Nanobody design against a DUF4279 domain protein

This site, on a DUF4279 domain-containing protein from the Terrabacteria group, mixes acidic side chains with aromatic and aliphatic ones across strands and loops. A binder has to cover the greasy surfaces without burying polar groups unpartnered. All structures here, and all verdicts on binding, come from computation rather than experiment.

Target: MSYEIDICCHVSGNDFSPNKAEKLIELKFENKIEVGDLILIGKFKDTLSIIGSASLSPFSNQDKFSDDYLINFIELLSENIDILKSCGVQNFDLSLGIFYKDQCNFSFSSQIIKLLNQTGLTLNISCFQIEN

Starting nanobody: QVQLVESGGGLVQAGGSLRLSCAASGSTYTIRDVGWYRQAPGKQRELVATIFSNGGTNYADSVKGRFTISRDNAKNTVYLQMNSLKPEDTAVYYCRHTLYFLLEWLFYWGQGTQVTVSS

Predicted starting complex, target first:
């Protein structure tokens, strides 16, 4: 087993308002940014946002990362892609954070690859070595 | 700007207990993974315990069964309960928070809190 994997999806668009969209859908957004908001952290700190954006996380309380965990999250995103687009979302970025000690080994089943192709989600992978 | 404040350190007798806290201030962003690290004089910093966004935990062998990491997401606060303390647990303890924001995985460190265990 490789180390820990975390997953999150970033959604964004020029005309996207996460606060408005949250009222119309069942999804709960995290880290919401409205157009015109001051960015307080990260690469764009101290600038005013020209896009709306937010993050989506999979279901809480899973013990560890698994193929089913990722499949369930991709399916949730897939079920909501059209309504999110109607709310102004233009970009869907599925992100994996991989936290490893010595060697970073992971694989995607053919089922996961097929789902990514069918949904058109962009997959981002970031690897971070945890020191001991 | 995100600022992490550790608290709960101090001087304790061997066999005693302390609870460390790490609170994030100046930010409402969701904290994902949190790690506690320690650095004893003349040694490299080492990972002590991690609590992941999915609720999973991991511990260094030297603290398993004695230390417990937990989190209160409503308060954006993480705790390290340290029981059965030994002189070799003496170190500065640091917390590190992980955030995911605007396609970036960001890491923030506290300034540390001293734990001293007397024999």
């Amino acid at each position: 087993m490789s180390y820990e994997i975390d997953i999150c999806c970033h959604v964004s668009g020029n005309d996207f308002s996460p606060n408005k969209a949250e009222k119309l859908i069942e999804l709960k957004f995290e880290n919401k940014i409205e157009v015109g908001d001051l960015i307080l952290i990260g690469k764009f700190k101290d600038t005013l946002s020209i896009i709306g954006s937010a993050s989506l996380s999979p279901f809480s309380n899973q013990d560890k990362f698994s193929d089913d965990y990722l499949i369930n999250f991709i399916e949730l995103l897939s079920e909501n892609i059209d309504i999110l687009k109607s709310c102004g979302v233009q970009n869907f970025d599925l992100s994996l954070g991989i936290f490893y000690k010595d060697q970073c080994n992971f694989s995607f089943s053919s089922q996961i690859i097929k789902l990514l192709n069918q949904t058109g989600l962009t997959l981002n992978i970031s690897c971070f070595q945890i020191e001991n | 700007q995100v600022q992490l404040v550790e608290s709960g350190g101090g001087l304790v007798q061997a066999g005693g207990s302390l609870r460390l806290s790490c609170a994030a201030s100046g930010s409402t962003y969701t904290i994902r993974d949190v790690g506690w690290y320690r650095q004893a004089p003349g040694k490299q910093r080492e990972l002590v315990a991690t609590i992941f966004s999915n609720g999973g935990t991991n511990y260094a062998d030297s603290v398993k069964g004695r230390f417990t990491i937990s989190r209160d997401n409503a308060k954006n606060t993480v705790y390290l309960q340290m029981n059965s303390l030994k002189p070799e647990d003496t170190a500065v303890y640091y917390c590190r928070h992980t955030l995911y924001f605007l396609l970036e995985w960001l890491f923030y460190w506290g300034q540390g809190t001293q734990v001293t265990v007397s024999s």

Numbering runs sequentially along each chain, not by an antibody scheme. Each mutant is built from and compared with the working design, the best nanobody so far.

1. Y to H at position 100, in CDR3, ranks about the same as the start. Histidine keeps the contact with target C8, the hydrogen bond to target S95 and the backbone hydrogen bond to target N31. It gives up target H10 and S55, apparently at little cost. Tyrosine stays.

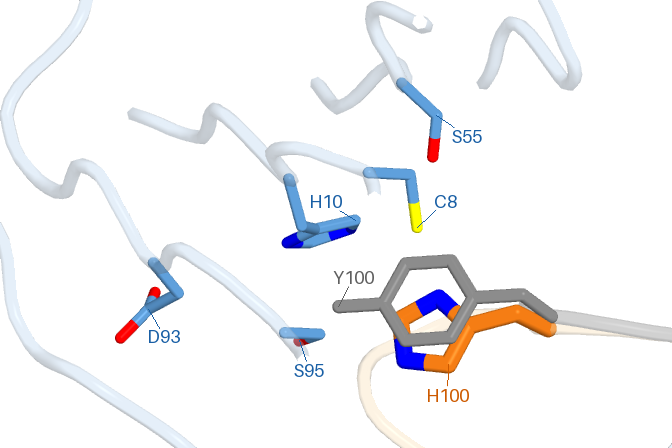
Y to H at position 100, with the old side chain gray, the new one orange and target C8, H10, S55 and S95 blue. Each close-up shows one of several predicted models, with close polar atoms joined by dashes; some don't hold up in repeat predictions, and the text doesn't count them.

2. Y to I at position 100 also leaves predicted affinity about level. Of tyrosine's contacts, only target C8 and the backbone bond to target N31 remain, while binder T30 gains a hydrogen bond to N31. Neither the ring nor its bond to target S95 seems essential, but Y100 is retained.

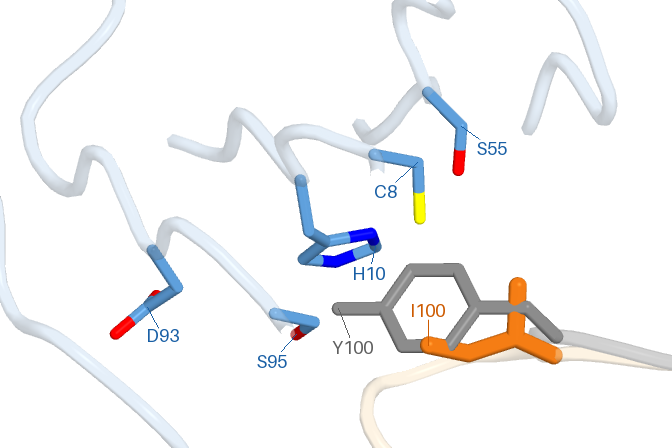
Y to I at position 100, beside target C8, H10 and S95.

3. L to I at position 106, in CDR3, is computed to be neutral. Leucine lies against target loop residues I41 and G42, whereas isoleucine, branching nearer the backbone, meets only I41. The G42 contact appears to matter little. Leucine stays.

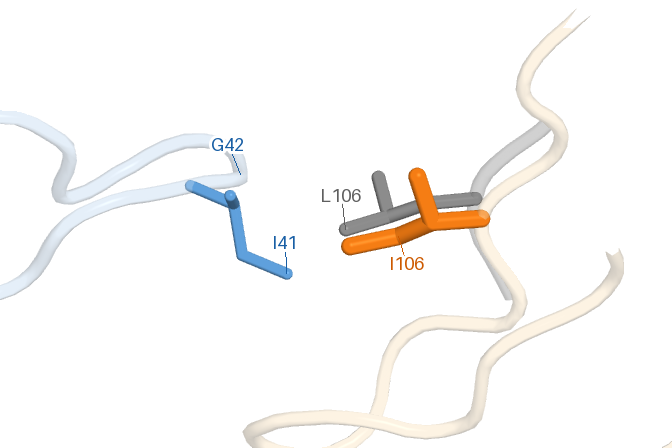
L to I at position 106, with target I41 and G42.

4. W to Y at position 105, in CDR3, outperforms the working design in silico. Tryptophan rests on target D6, S95, L96, G97, F99 and F128. Tyrosine trades S95 and L96 for S126 and adds hydrogen bonds to target D6 and the G97 backbone, so it probably helps by satisfying polar groups while keeping a ring in place. Target D6 also loses its hydrogen bond with binder S53 and its close approach to the like-charged binder D33. Y105 is carried forward.

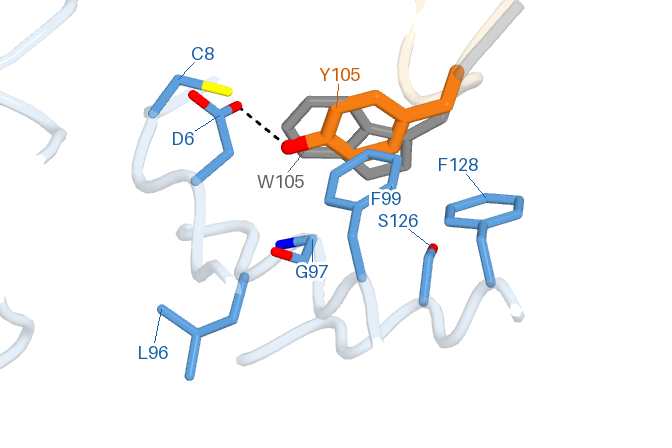
W to Y at position 105, among target D6, G97, F99, S126 and F128.

5. Y to N at position 105 ranks far worse. No reliable binding arrangement emerges, so new contacts cannot be read. Asparagine can form hydrogen bonds, but is probably too short to span target D6, G97 and F128 as tyrosine does.

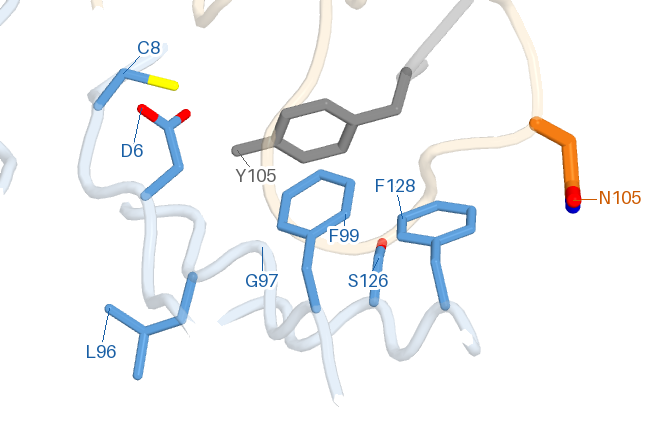
Y to N at position 105, overlaid on the earlier pose near target D6, G97 and F128.

6. N to T at position 54, in CDR2, with L to W at position 99, in CDR3, lowers predicted affinity. Asparagine only grazes the target loop from S60 to Q62, while threonine bonds to the Q62 backbone and touches target Y69. Either residue at 99 just brushes target I41. Binder D33 again comes close to target D6, a possible cost, but neither substitution can be blamed alone and both are dropped.

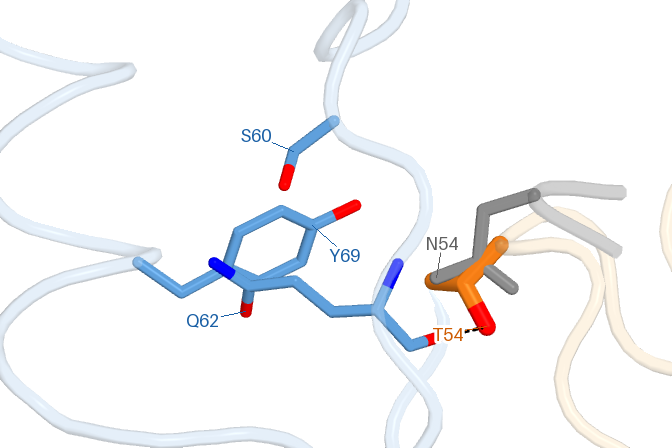
N to T at position 54, with the old binder overlaid on the new pose near target S60, Q62 and Y69.

7. L to W at position 103, in CDR3, with Y to H at position 105, is computed to be strongly unfavorable. Tryptophan keeps target H10 and D93, adds S12 and I51, and hydrogen-bonds to D93. Histidine retains only target F128, and binder Y100 loses its hydrogen bonds. These losses plausibly outweigh the added surface, although the substitutions are not tested separately.

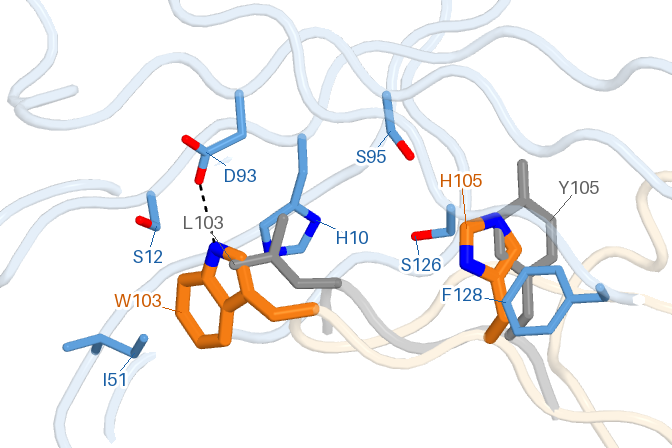
L to W at position 103 and Y to H at position 105, with target H10, D93 and F128.

8. Y to P at position 105 underperforms in silico by a wide margin. The complex cannot be modelled with confidence. Proline lacks the aromatic ring and hydroxyl that engage target F128 and D6, and its constrained backbone may also distort CDR3.

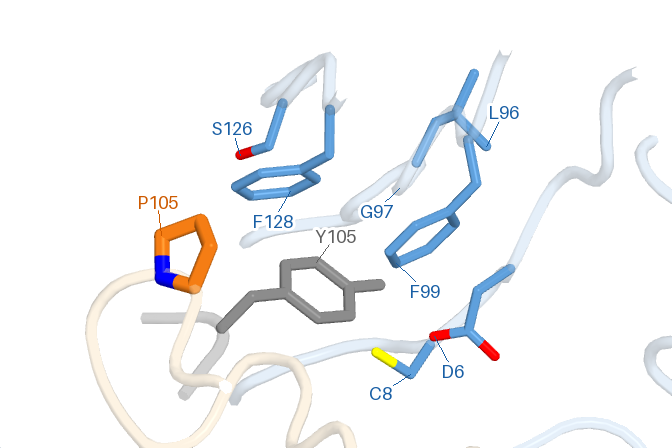
Y to P at position 105, overlaid on the earlier pose near target D6, F99 and F128.

9. R to H at position 32, in CDR1, with F to L at position 107, in CDR3, gives much lower predicted affinity. The mutant's placement is too uncertain to interpret. In the working design, arginine forms salt bridges with target D6 and E30 and hydrogen bonds with S57 and the I7 backbone, while phenylalanine meets target F99 and F128. A short, mostly neutral histidine is unlikely to replace that network, but losing the phenyl ring may also contribute.

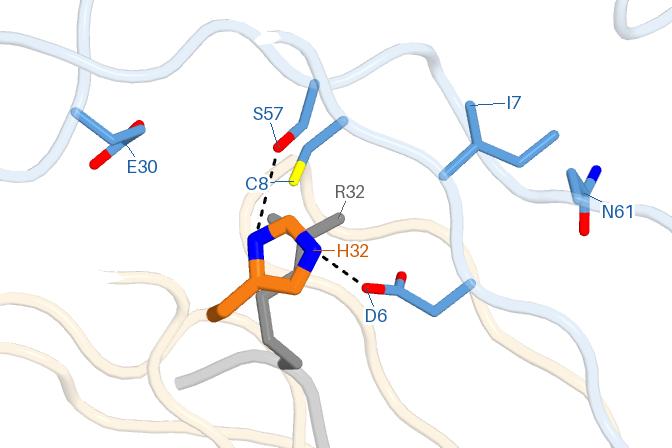
R to H at position 32, with target D6, I7, E30 and S57.

10. F to Y at position 107 ranks worse. Both rings sit against target F99 and F128, and the added hydroxyl finds no target partner, which may carry a desolvation cost. Elsewhere, binder Y105 loses touch with target F99 and binder S53 regains its bond to target D6. Phenylalanine stays.

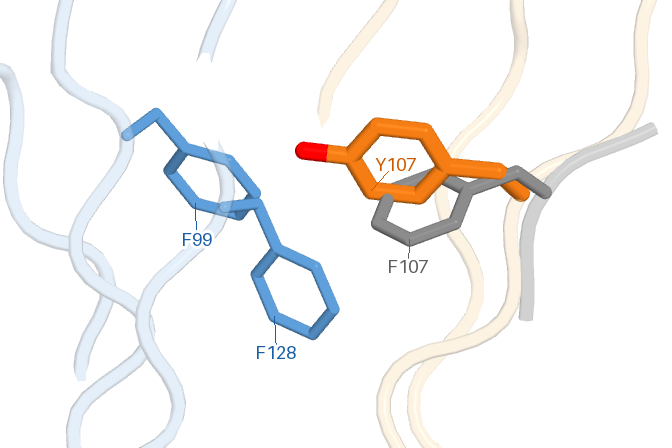
F to Y at position 107, beside target F99 and F128.

11. E to R at position 104, in CDR3, is computed to be highly unfavorable. Glutamate hydrogen-bonds to the backbone of target K43, and the mutant yields no dependable structure for comparison. Reversing the charge may break that bond and repel the lysine.

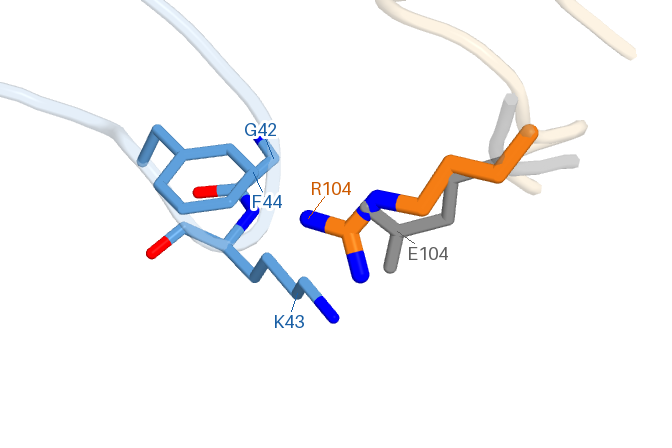
E to R at position 104, overlaid on the earlier pose near target G42, K43 and F44.

12. D to R at position 33, in CDR1, raises predicted affinity. Aspartate has no stable contact, whereas arginine forms a salt bridge with target E4 and leans on target F99. Binder F52 and T98 also reach F99 as binder F107 leaves it, and framework Y37 bonds to the backbone of target I130. A long cation likely suits this acidic strand and its aromatic neighbor. R33 joins the working design.

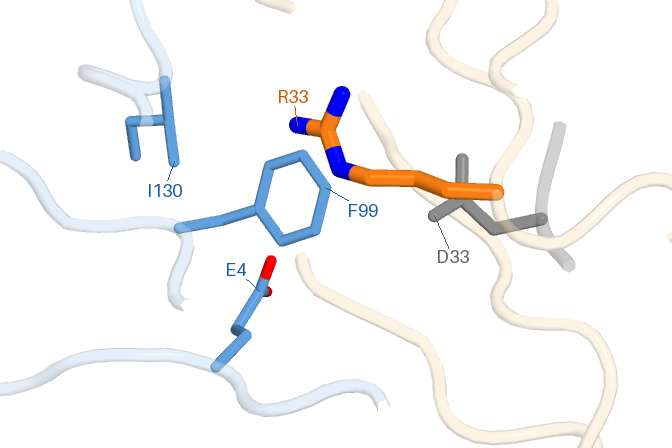
D to R at position 33, with target E4, F99 and I130.

13. T to Q at position 30, in CDR1, makes little difference in silico. Both residues touch target E30 and bond through their backbone to target N31. Glutamine exchanges a further hydrogen bond to N31 for one to E30, apparently an even trade. Threonine stays.

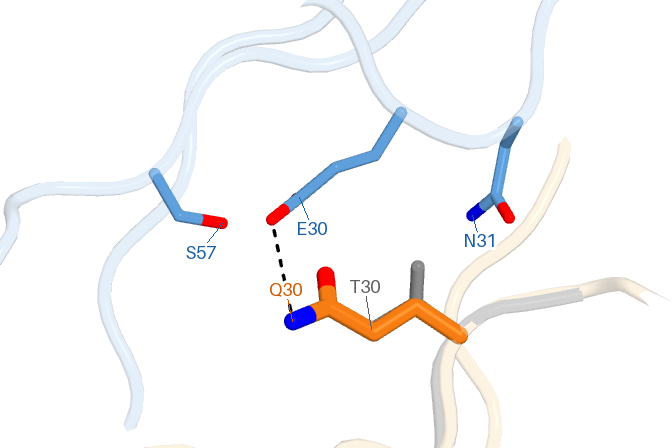
T to Q at position 30, near target E30, N31 and S57.

14. L to I at position 103 ranks level with the working design. Either isomer covers target H10 and D93, suggesting that branching matters little here. Contacts gained elsewhere, including binder F107 with target F99, bring no clear benefit, and leucine is kept.

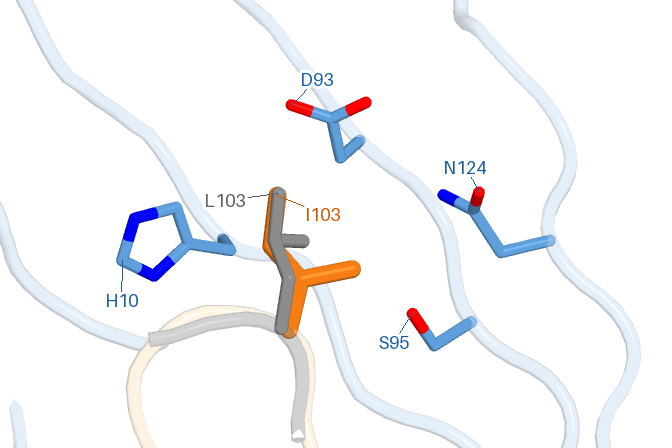
L to I at position 103, beside target H10 and D93.

15. T to Q at position 98, in CDR3, underperforms in silico. Both side chains touch target F99 and nothing else shifts, so the contacts do not explain the result. Threonine remains.

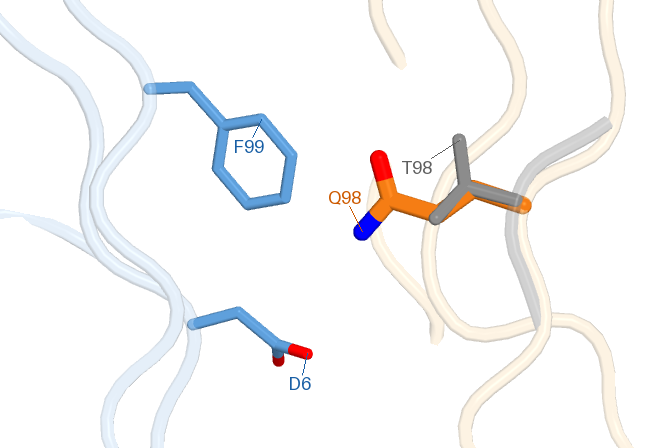
T to Q at position 98, with target D6 and F99.

16. F to L at position 52 with S to N at position 53, both in CDR2, is computed to be favorable. Leucine keeps target E4 but leaves F99. Serine only skims target D6, and asparagine does no more at D6 and S57. Binder N58 gains contact with target E4, while binder Y29 loses target N31. The contacts offer no clear cause and neither substitution earns sole credit. Both are carried forward.

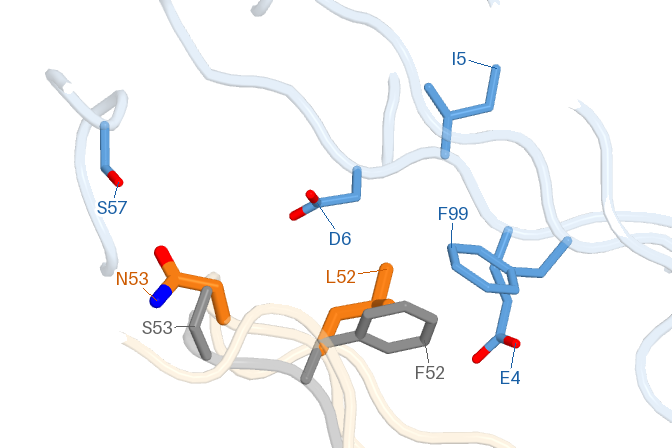
F to L at position 52 and S to N at position 53, with target E4, D6, S57 and F99.

17. R to K at position 32 with L to S at position 99 ranks far worse. Lysine keeps the salt bridge to target D6 and the bond to S57, but loses target E30, C8 and the I7 backbone. Serine gives up a glancing contact with target I41. Arginine's branched guanidinium probably links partners that one amine cannot, although position 99, also altered in mutant 6, could matter for loop shape.

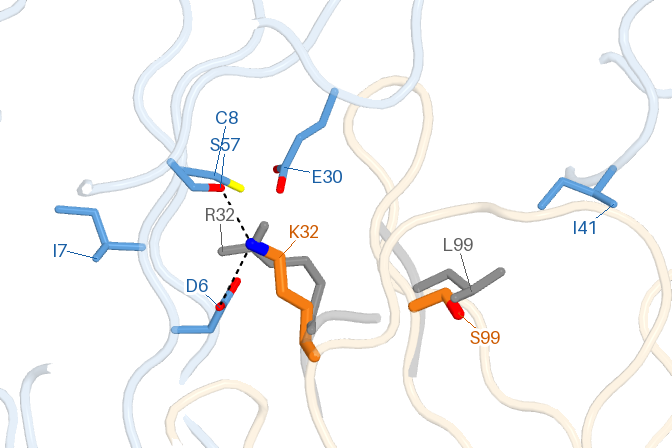
R to K at position 32 and L to S at position 99, with target D6, I7, E30 and I41.

The best design overall is mutant 16, which ranks far better than the start and has a confidently predicted interface. It carries D to R at position 33, F to L at position 52, S to N at position 53 and W to Y at position 105.

Final nanobody: QVQLVESGGGLVQAGGSLRLSCAASGSTYTIRRVGWYRQAPGKQRELVATILNNGGTNYADSVKGRFTISRDNAKNTVYLQMNSLKPEDTAVYYCRHTLYFLLEYLFYWGQGTQVTVSS

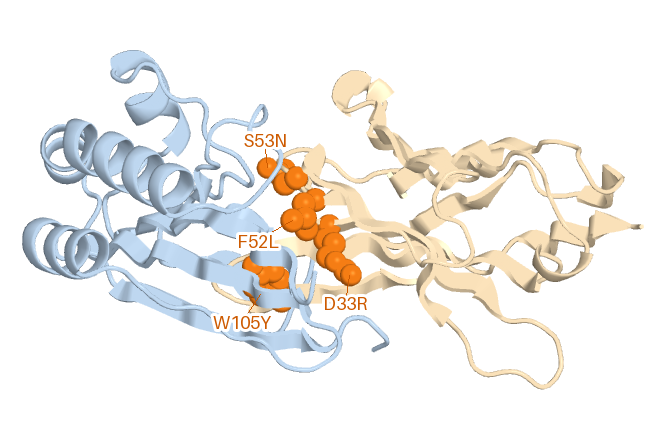
The whole final complex, with the target pale blue, the binder pale orange and the substituted side chains as orange spheres.

The predictions favor arginines facing the target's acids, with binder R32 bridging D6 and E30 and binder R33 pairing with E4. At binder position 105 they prefer tyrosine, which rests on target F128 while bonding to D6 and the G97 backbone. They also favor phenylalanine over tyrosine at 107, threonine over glutamine at 98, and L52 with N53 as a pair. Binder positions 30, 100, 103 and 106 tolerate the single substitutions tried. The predictions argue against a small residue or proline at 105, arginine at 104 beside target K43, and an acid at 33. Replacing R32 also looks costly, though that evidence comes only from double mutants.